Computed effects of heavy- and light-chain mutations in an antibody Fv directed at the endoribonuclease Cas2

The chosen site on Cas2, a CRISPR-associated endoribonuclease, poses a mixed chemical problem. Greasy side chains sit among several lysines and arginines, with acidic residues close by. A binder must cover the hydrophobic surface while giving the basic groups acidic or polar partners, and it must not bury charge without compensation. Every structure and every binding effect described here is computed; none has been measured.

Target, Cas2: MILISYDISDTKLRTKFMKYILRFGNRVQMSVYEIDNSSRVLKNIMADIENEFMPKFSEADSILIMNLSASSEVIRMGHAVHDESDLLIV

Starting antibody, heavy and light variable domains: VH: QVQLQQSGAELSKPGASVKMSCKASGYTFTNSAMHWIKQRPGQGLEWIGYILPDDGDTEYNQNFKDKATLTADKSSSTAYMELSSLTSEDSAVYYCARGYGGLAYWGQGTTLTVSS VL: DIQLTQSPSSLAVSAGDNVTMSCKSSQSSSGFSSSSLYLAWYQQKPGQSPKLLIYWASDRYSGVPDRFTGSGSGTDFTLTISRVQVEDLAIYYCHQMGDTYTFGGGTKLEIK

Here is the predicted structure of the unmutated complex.
């Protein structure tokens, strides 16, 4: 499972990135997306981030990519924890 | 198992509005976009738009911006589409669908007939 | 908006034949490396909802027989069905997720 978290200050760029990343996976929470665990897909996402998004970043902007193993444990807590099937780690 | 159960067939008159539903089960409803697709009899598929049920954000095909309104109810895990100002061109099967990279899960379709 | 043109519009073949059908986009999404991944293929049998066959341009969806193969990049994409079976009678659609989520017009496959 791949998790992508982003912190992008410009609202237009942030919305563009959100709509881009929706093509690859599910929203887990605000600015955090779950992506299919495919190295081919991830390589293309990273190239697009580098070529199409990063040139427009401010100094405070960042994207965090976590490639989690099948044995990794992802725990959600709070009011949004009511359907957890999409986050099961096998 | 993921299931998308759509509401039953609708018969409407020109100029009216109709609201149809898509009830989701077997996954976290708020985690993925719900897409809507139109298929006129004997014709291909046409994307209407999607909704993100988490915060209600939507994206529409420009051809449907003044025709379709997408909403969602998180408590019932149900997405809705309202079609306004109905004409005979709106007679079609309407699908809800879910997926990324491709739409893996489809509802059974809701048939709308608009007759004078 | 991106237009997808499928060809041929229909074809009829014998069981056991190999079949190739085409999906061409009106423009390249050359701004994104991932744009060539955003093509899917669907099978729609009479009276049924569409079913996903291929996603990410070339990955078979779970349970899809290996005789279905997706390929291509840029503006040119192909679905190949080897050893066509009677149960493959359907209309096949391509679908590209660019700025709009465009479907092709479909290719109808008939078995003689």
């Amino acid at each position: 499972m791949i998790l992508i978290s982003y912190d992008i200050s410009d609202t237009k760029l942030r919305t563009k990135f959100m709509k881009y990343i929706l093509r690859f996976g599910n929203r887990v929470q605000m600015s955090v997306y779950e992506i299919d665990n495919s190295s081919r897909v991830l390589k293309n996402i990273m190239a697009d981030i580098e070529n199409e998004f990063m040139p427009k970043f401010s100094e405070a902007d960042s994207i965090l990519i976590m490639n989690l193993s099948a044995s990794s444990e992802v725990i959600r807590m709070g009011h949004a924890v009511h359907d957890e099937s999409d986050l099961l780690i096998v | 198992q993921v299931q998308l159960q759509q509401s039953g067939a609708e018969l409407s008159k020109p100029g009216a509005s109709v609201k149809m539903s898509c009830k989701a089960s077997g996954y976290t409803f708020t985690n993925s976009a719900m897409h809507w697709i139109k298929q006129r009899p004997g014709q291909g598929l046409e994307w209407i738009g999607y909704i993100l049920p988490d915060d209600g954000d939507t994206e529409y095909n420009q051809n449907f911006k003044d025709k379709a309104t997408l909403t969602a109810d998180k408590s019932s895990s149900t997405a809705y589409m309202e079609l306004s100002s109905l004409t005979s061109e709106d007679s079609a099967v309407y699908y809800c669908a879910r997926g990324y990279g491709g739409l893996a899960y489809w509802g059974q379709g809701t048939t709308l007939t608009v007759s004078s | 908006d991106i237009q997808l043109t499928q060809s041929p519009s229909s074809l009829a073949v014998s069981a056991g034949d190999n079949v190739t059908m085409s999906c061409k986009s009106s423009q390249s999404s050359s701004g994104f490396s991932s744009s060539s991944l955003y093509l899917a293929w669907y099978q729609q049998k009479p009276g049924q909802s569409p079913k996903l066959l291929i996603y990410w341009a070339s990955d078979r969806y779970s349970g899809v027989p290996d005789r279905f193969t997706g390929s291509g990049s840029g503006t040119d994409f192909t679905l190949t069905i080897s050893r066509v079976q009677v149960e493959d009678l359907a209309i096949y659609y391509c679908h590209q997720m660019g700025d709009t989520y465009t479907f092709g017009g479909g290719t109808k496959l008939e078995i003689k």

Residues are numbered sequentially along each chain. In the starting model, the heavy chain places Tyr50 and Leu52 on target Leu22, and pairs Asp55 with target Arg27 and Glu59 with target Lys19. Heavy Tyr100 lies over target Phe24, Gly25, Asn26 and Asp36. The light chain sets Phe32 among target Tyr20, Asp48, Glu52 and Phe53, and Trp56 against target Phe24 and Val41. Light Asp59 and Asp99 form salt bridges with target Arg40 and Arg23. This antibody is the first baseline.

The first candidate carries the light-chain mutation S33F, in CDR-L1. Predicted binding is reduced, and the baseline stays. Ser33 hydrogen-bonds to target Asn44, and its backbone does the same to target Asp48. The model finds no reliable placement for Phe33. A likely reason is that a large, nonpolar ring cannot replace a small hydroxyl in these polar surroundings.

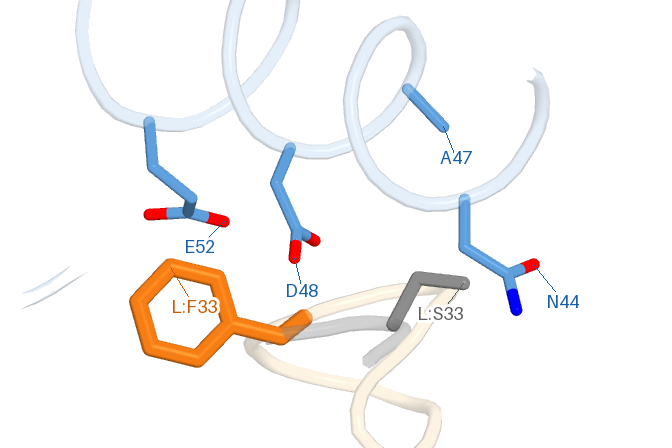
Close-up of light S33F with target Asn44, Ala47, Asp48 and Glu52; the old side chain is gray, the new one orange and the target's residues blue. Dashes in these pictures mark polar contacts in a single prediction; the text goes by what most predictions agree on, which may be fewer bonds.

In CDR-L2, the next candidate has light D59N. Predicted binding is essentially unchanged, so the baseline is retained. Asp59 forms a salt bridge with target Arg40; Asn59 gives up the charge but keeps a hydrogen bond to the same arginine. That remaining polar contact may be enough here.

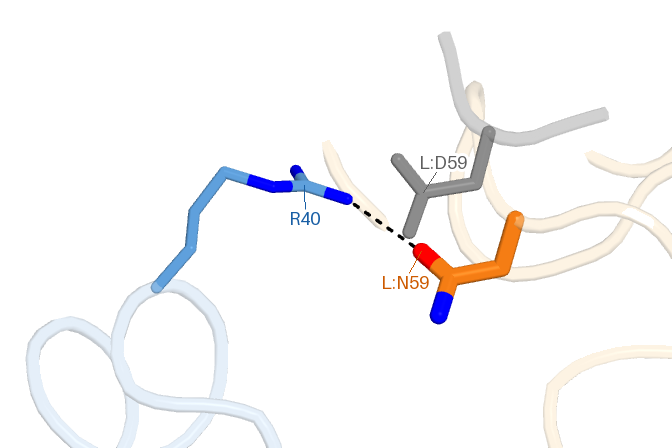
Close-up of light D59N with target Arg40.

Heavy G99Q, in CDR-H3, defines the following candidate. It is predicted to be advantageous and becomes the new baseline. Gly99 has no steady contact with the target, whereas the Gln99 side chain hydrogen-bonds to the backbone of target Leu22. Heavy Tyr100 loses its packing on target Phe24, Gly25 and Asn26, so the new polar contact plausibly outweighs that loss.

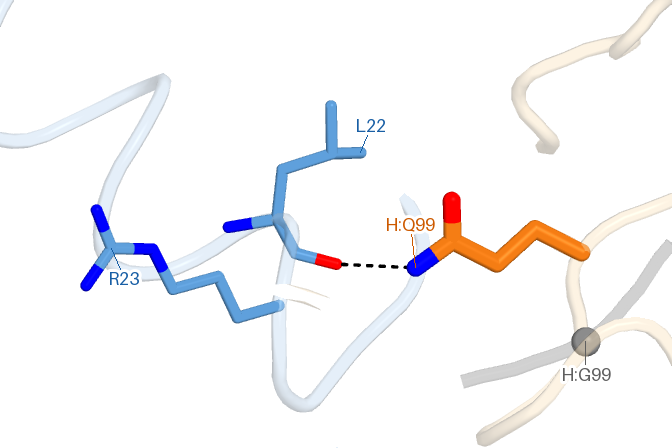
Close-up of heavy G99Q with target Leu22 and Arg23.

Another candidate tests heavy T28S, in CDR-H1. Computed binding stays about level, and the baseline does not move. Both Thr28 and Ser28 rest against target His82, which fits a change that removes one methyl group and keeps the hydroxyl. Hydrogen bonding and charge pairing gained elsewhere, by heavy Asn31 and Asp57, bring no visible benefit.

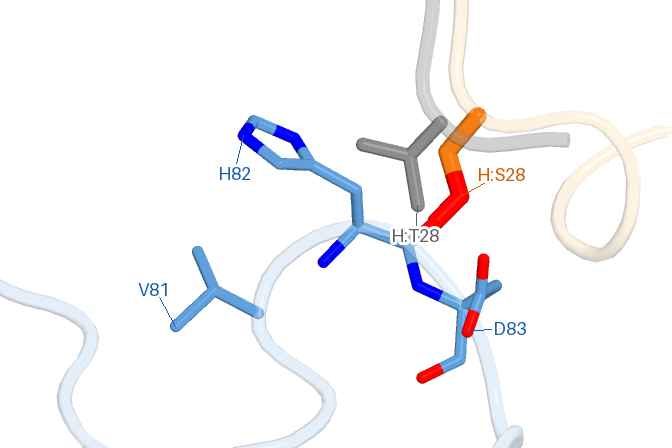
Close-up of heavy T28S with target Val81, His82 and Asp83.

Two mutations are combined next, heavy N31H in CDR-H1 and light D99W in CDR-L3. Together they are predicted to be tolerated, without displacing the baseline. His31 keeps the contacts of Asn31 with target Arg27 and adds target Val28. Trp99 replaces the salt bridge of Asp99 to target Arg23 with packing on that arginine. The gain and the loss may offset each other, but the pair does not reveal either effect alone.

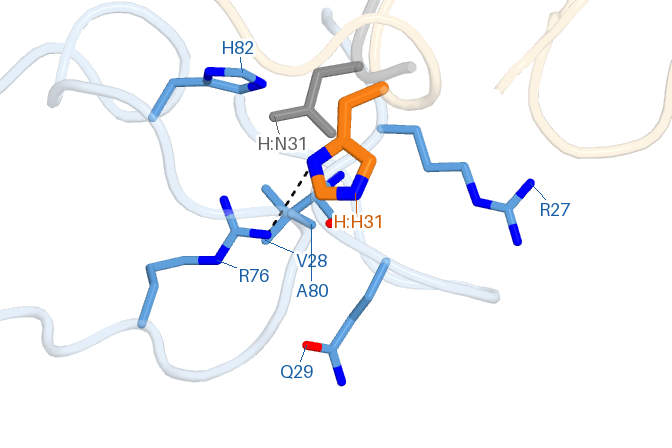
Close-up of heavy N31H with target Arg27, Val28, Gln29, Arg76, Ala80 and His82.

A further pair joins heavy E59W, in CDR-H2, to light S34V, in CDR-L1. The combination is expected to hurt binding, and the baseline is kept. Glu59 pairs with target Lys19, while Trp59 only packs against it. Ser34 hydrogen-bonds to target Asp48 through both side chain and backbone, and Val34 makes only nonpolar contact there. Both changes exchange polar or charged partners for greasy surface, a plausible cause, though the share of each is unknown.

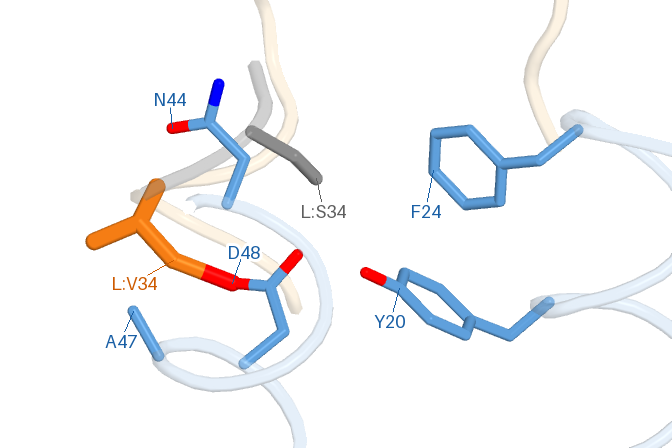
Close-up of light S34V with target Tyr20, Phe24, Asn44, Ala47 and Asp48.

The candidate with light Y38N, in CDR-L1, comes next. Its predicted binding is much the same, and the baseline stands. Tyr38 hydrogen-bonds to target Arg23 and packs on both Arg23 and target Phe24; Asn38 touches only Phe24. The ring and its contacts with Arg23 therefore appear to matter little to the prediction.

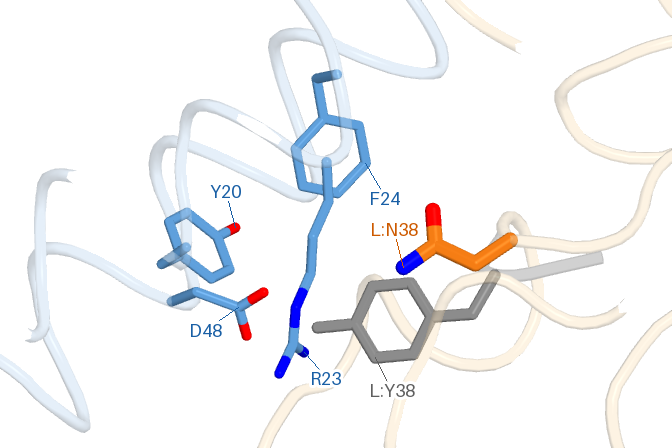
Close-up of light Y38N with target Tyr20, Arg23, Phe24 and Asp48.

Heavy G101Y returns to CDR-H3. Predicted binding is improved, and this candidate becomes the baseline. Gly101 makes only slight contact with target Arg23 and Asn26. Tyr101 covers target Phe24, Gly25 and Asp36, and hydrogen-bonds to Asn26 and Asp36. An aromatic ring with a hydroxyl suits a surface that is both greasy and polar, which probably accounts for the gain, even though heavy Tyr50 no longer packs on target Leu22.

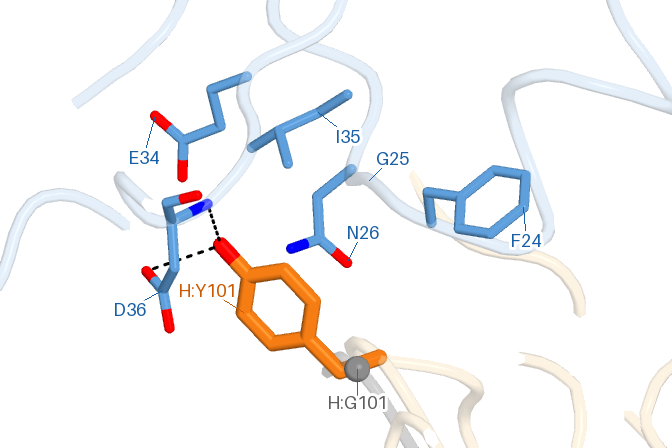
Close-up of heavy G101Y with target Phe24, Gly25, Asn26, Glu34, Ile35 and Asp36.

In CDR-L2, light W56F is examined against this baseline. No meaningful change in binding is predicted, and the mutation is not carried forward. Trp56 spans target Phe24, Ile35, Asp36 and Val41. The smaller Phe56 keeps Phe24 and Val41, along with the backbone hydrogen bond to target Arg40, so the retained aromatic contact may suffice.

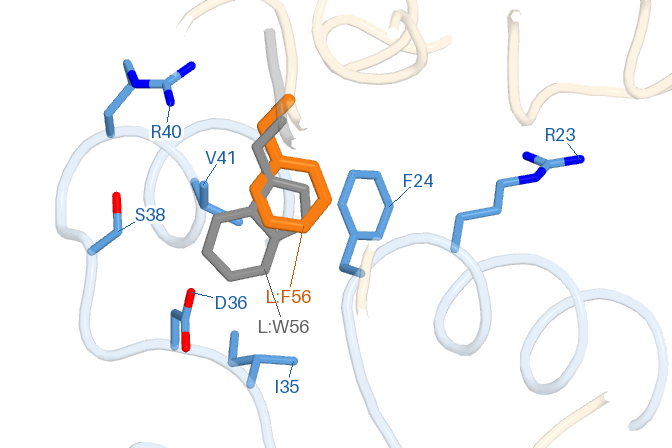
Close-up of light W56F with target Arg23, Phe24, Ile35, Asp36, Ser38, Arg40 and Val41.

Heavy Y27Q, in CDR-H1, makes up the next candidate. Computed binding goes down, and the baseline remains. The contacts at this position do not explain why: Tyr27 grazes target His82, and Gln27 grazes target Leu87. Elsewhere, heavy Asn31 loses a hydrogen bond to target Arg27 and heavy Asp57 loses its salt bridge to target Lys19, but other contacts are gained, so the cause stays open.

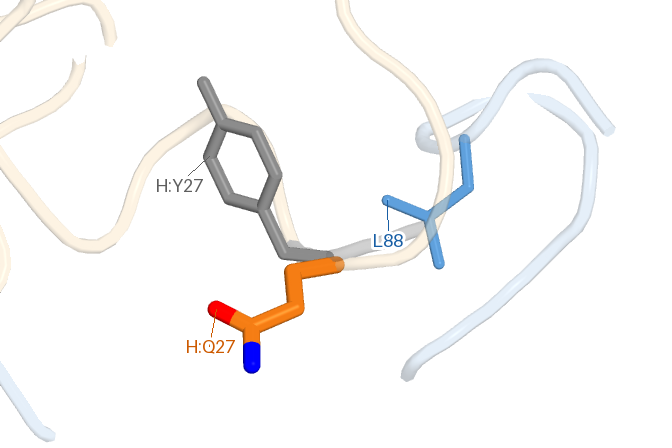
Close-up of heavy Y27Q with target Leu88, the old binder laid onto the new pose.

Light Y38W revisits CDR-L1 with a larger aromatic residue. It is predicted to be neutral, leaving the baseline in place. Trp38 gives up the hydrogen bond of Tyr38 to target Arg23, but still packs on Arg23 and Phe24 and adds target Tyr20. Extra aromatic surface may simply balance the lost polar contact.

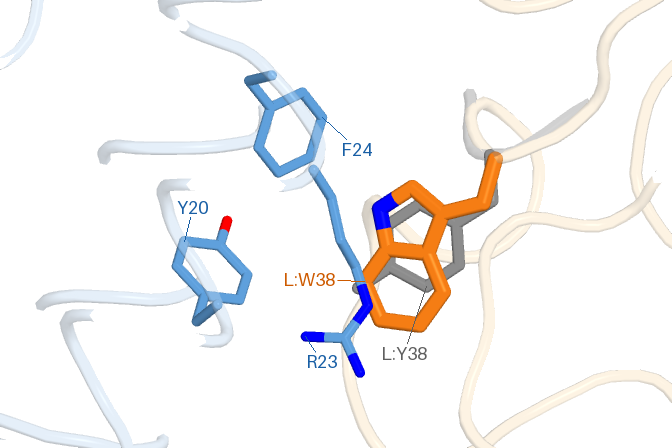
Close-up of light Y38W with target Tyr20, Arg23 and Phe24.

For light Y101V, in CDR-L3, the prediction again shows little difference, and the baseline is not replaced. Tyr101 only skims target Arg23, and Val101 has no steady contact at all. With so little interaction to lose, a near-neutral result is unsurprising.

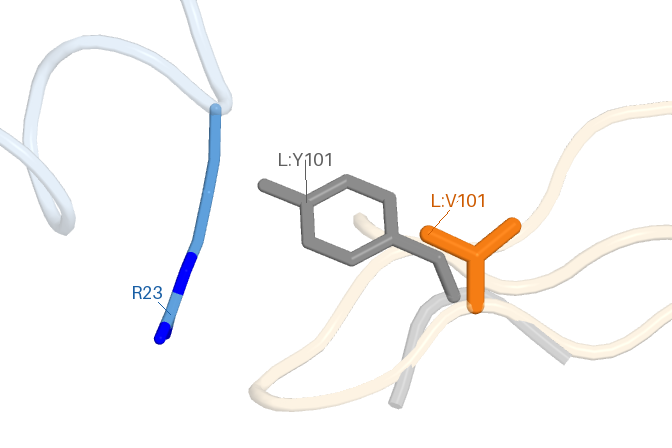
Close-up of light Y101V with target Arg23.

One candidate combines light Y38S in CDR-L1 with light M97Q in CDR-L3. Predicted binding goes up, and the pair becomes the baseline. Ser38 keeps contact with target Phe24 but drops Tyr38's interactions with target Arg23. Gln97 replaces the faint touch of Met97 on Arg23 with a side-chain hydrogen bond to its backbone. That polar contact may contribute, but M97Q is not tested alone, so the gain belongs to the pair.

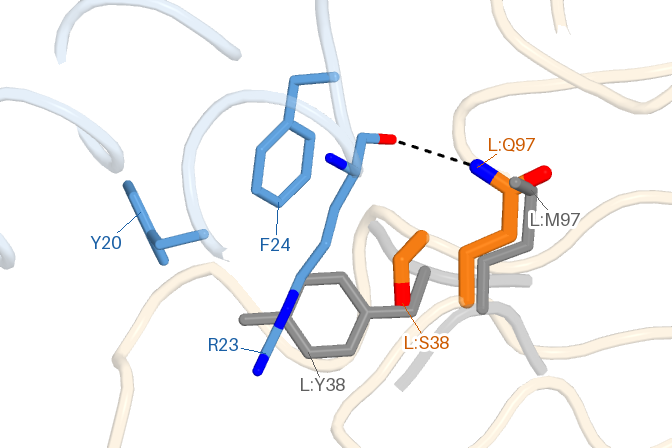
Close-up of light Y38S and light M97Q with target Tyr20, Arg23 and Phe24.

Light S35N, also in CDR-L1, is then introduced. Binding is predicted to hold steady, and the baseline is unaltered. Ser35 has no steady contact, while Asn35 hydrogen-bonds to target Arg23. Heavy Gln99 meanwhile loses its packing on target Leu22, and light Ser38 its packing on target Phe24, which may cancel the benefit.

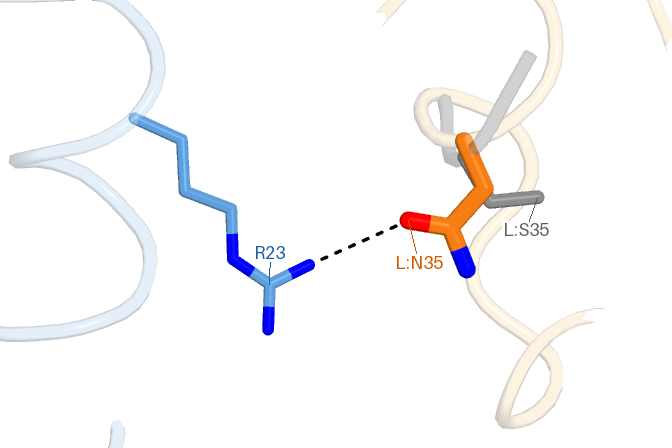
Close-up of light S35N with target Arg23.

Light L39M changes another CDR-L1 residue. The predicted effect is negligible, and the baseline is kept. Neither Leu39 nor Met39 has a steady contact with the target, and exchanging one nonpolar side chain for another gives little reason to expect a shift.

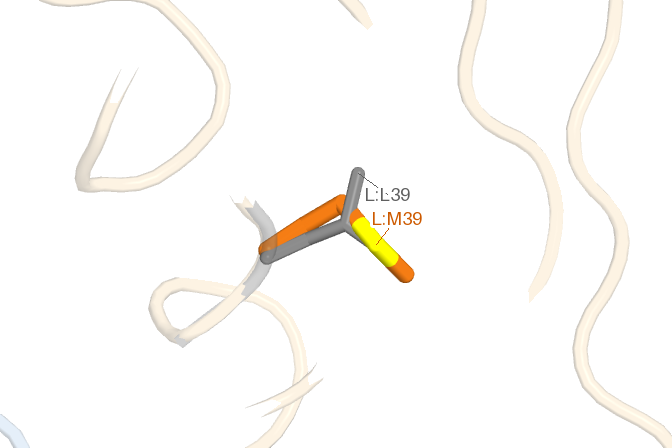
Close-up of light L39M, with no target residue near enough to be drawn.

Light S35N appears again, now together with light L37I. This candidate is computed to bind about as well as the baseline, which it does not replace. Ile37 keeps Leu37's packing on target Val41 and Asn44, as expected for a side chain of similar size and polarity. Asn35 again hydrogen-bonds to target Arg23, while heavy Gln99 again loses target Leu22.

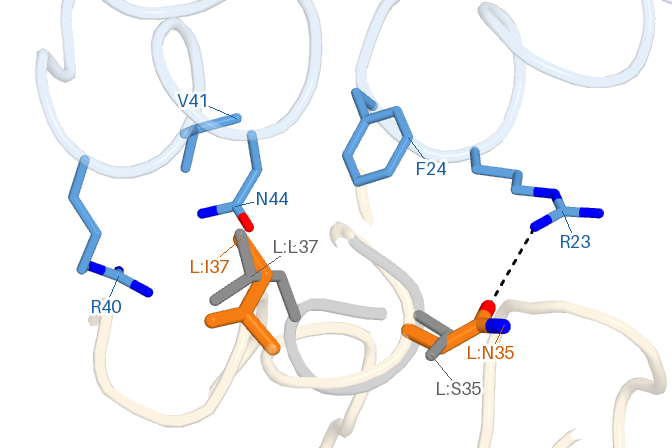
Close-up of light L37I and light S35N with target Arg23, Phe24, Arg40, Val41 and Asn44.

The best design overall is therefore the baseline carrying heavy G99Q and G101Y with light Y38S and M97Q. Its predicted binding is far better than that of the starting antibody, although the model of its interface is only moderately confident.

Final antibody, heavy and light variable domains: VH: QVQLQQSGAELSKPGASVKMSCKASGYTFTNSAMHWIKQRPGQGLEWIGYILPDDGDTEYNQNFKDKATLTADKSSSTAYMELSSLTSEDSAVYYCARQYYGLAYWGQGTTLTVSS VL: DIQLTQSPSSLAVSAGDNVTMSCKSSQSSSGFSSSSLSLAWYQQKPGQSPKLLIYWASDRYSGVPDRFTGSGSGTDFTLTISRVQVEDLAIYYCHQQGDTYTFGGGTKLEIK

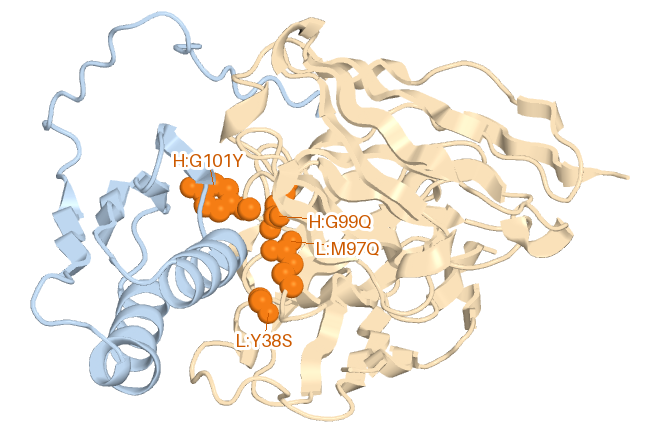
The whole final complex, target pale blue and binder pale orange, with the side chains that differ from the start as orange spheres.

Taken together, the predictions favor a binder that matches this site's mixed character. In CDR-H3, they favor a polar side chain at heavy 99 that reaches the backbone of target Leu22, and a tyrosine at heavy 101 that covers target Phe24 while bonding to Asn26 and Asp36. Light 33 is best kept small and polar beside target Asn44 and Asp48. Light 56 should stay aromatic, since Trp and Phe score alike against target Phe24 and Val41. At light 59, either an acid or its amide serves target Arg40. Light 38 accepts Asn or Trp without clear change, so its tyrosine is not essential; Ser there is favorable together with Gln97, whose separate value is unproven. Replacing heavy Glu59 and light Ser34 together with nonpolar residues is best avoided, though which loss matters more is unresolved. Heavy Tyr27 is also better left alone, for reasons the contacts do not show. New contacts do not guarantee a gain: Asn at light 35 reaches target Arg23 with no predicted benefit.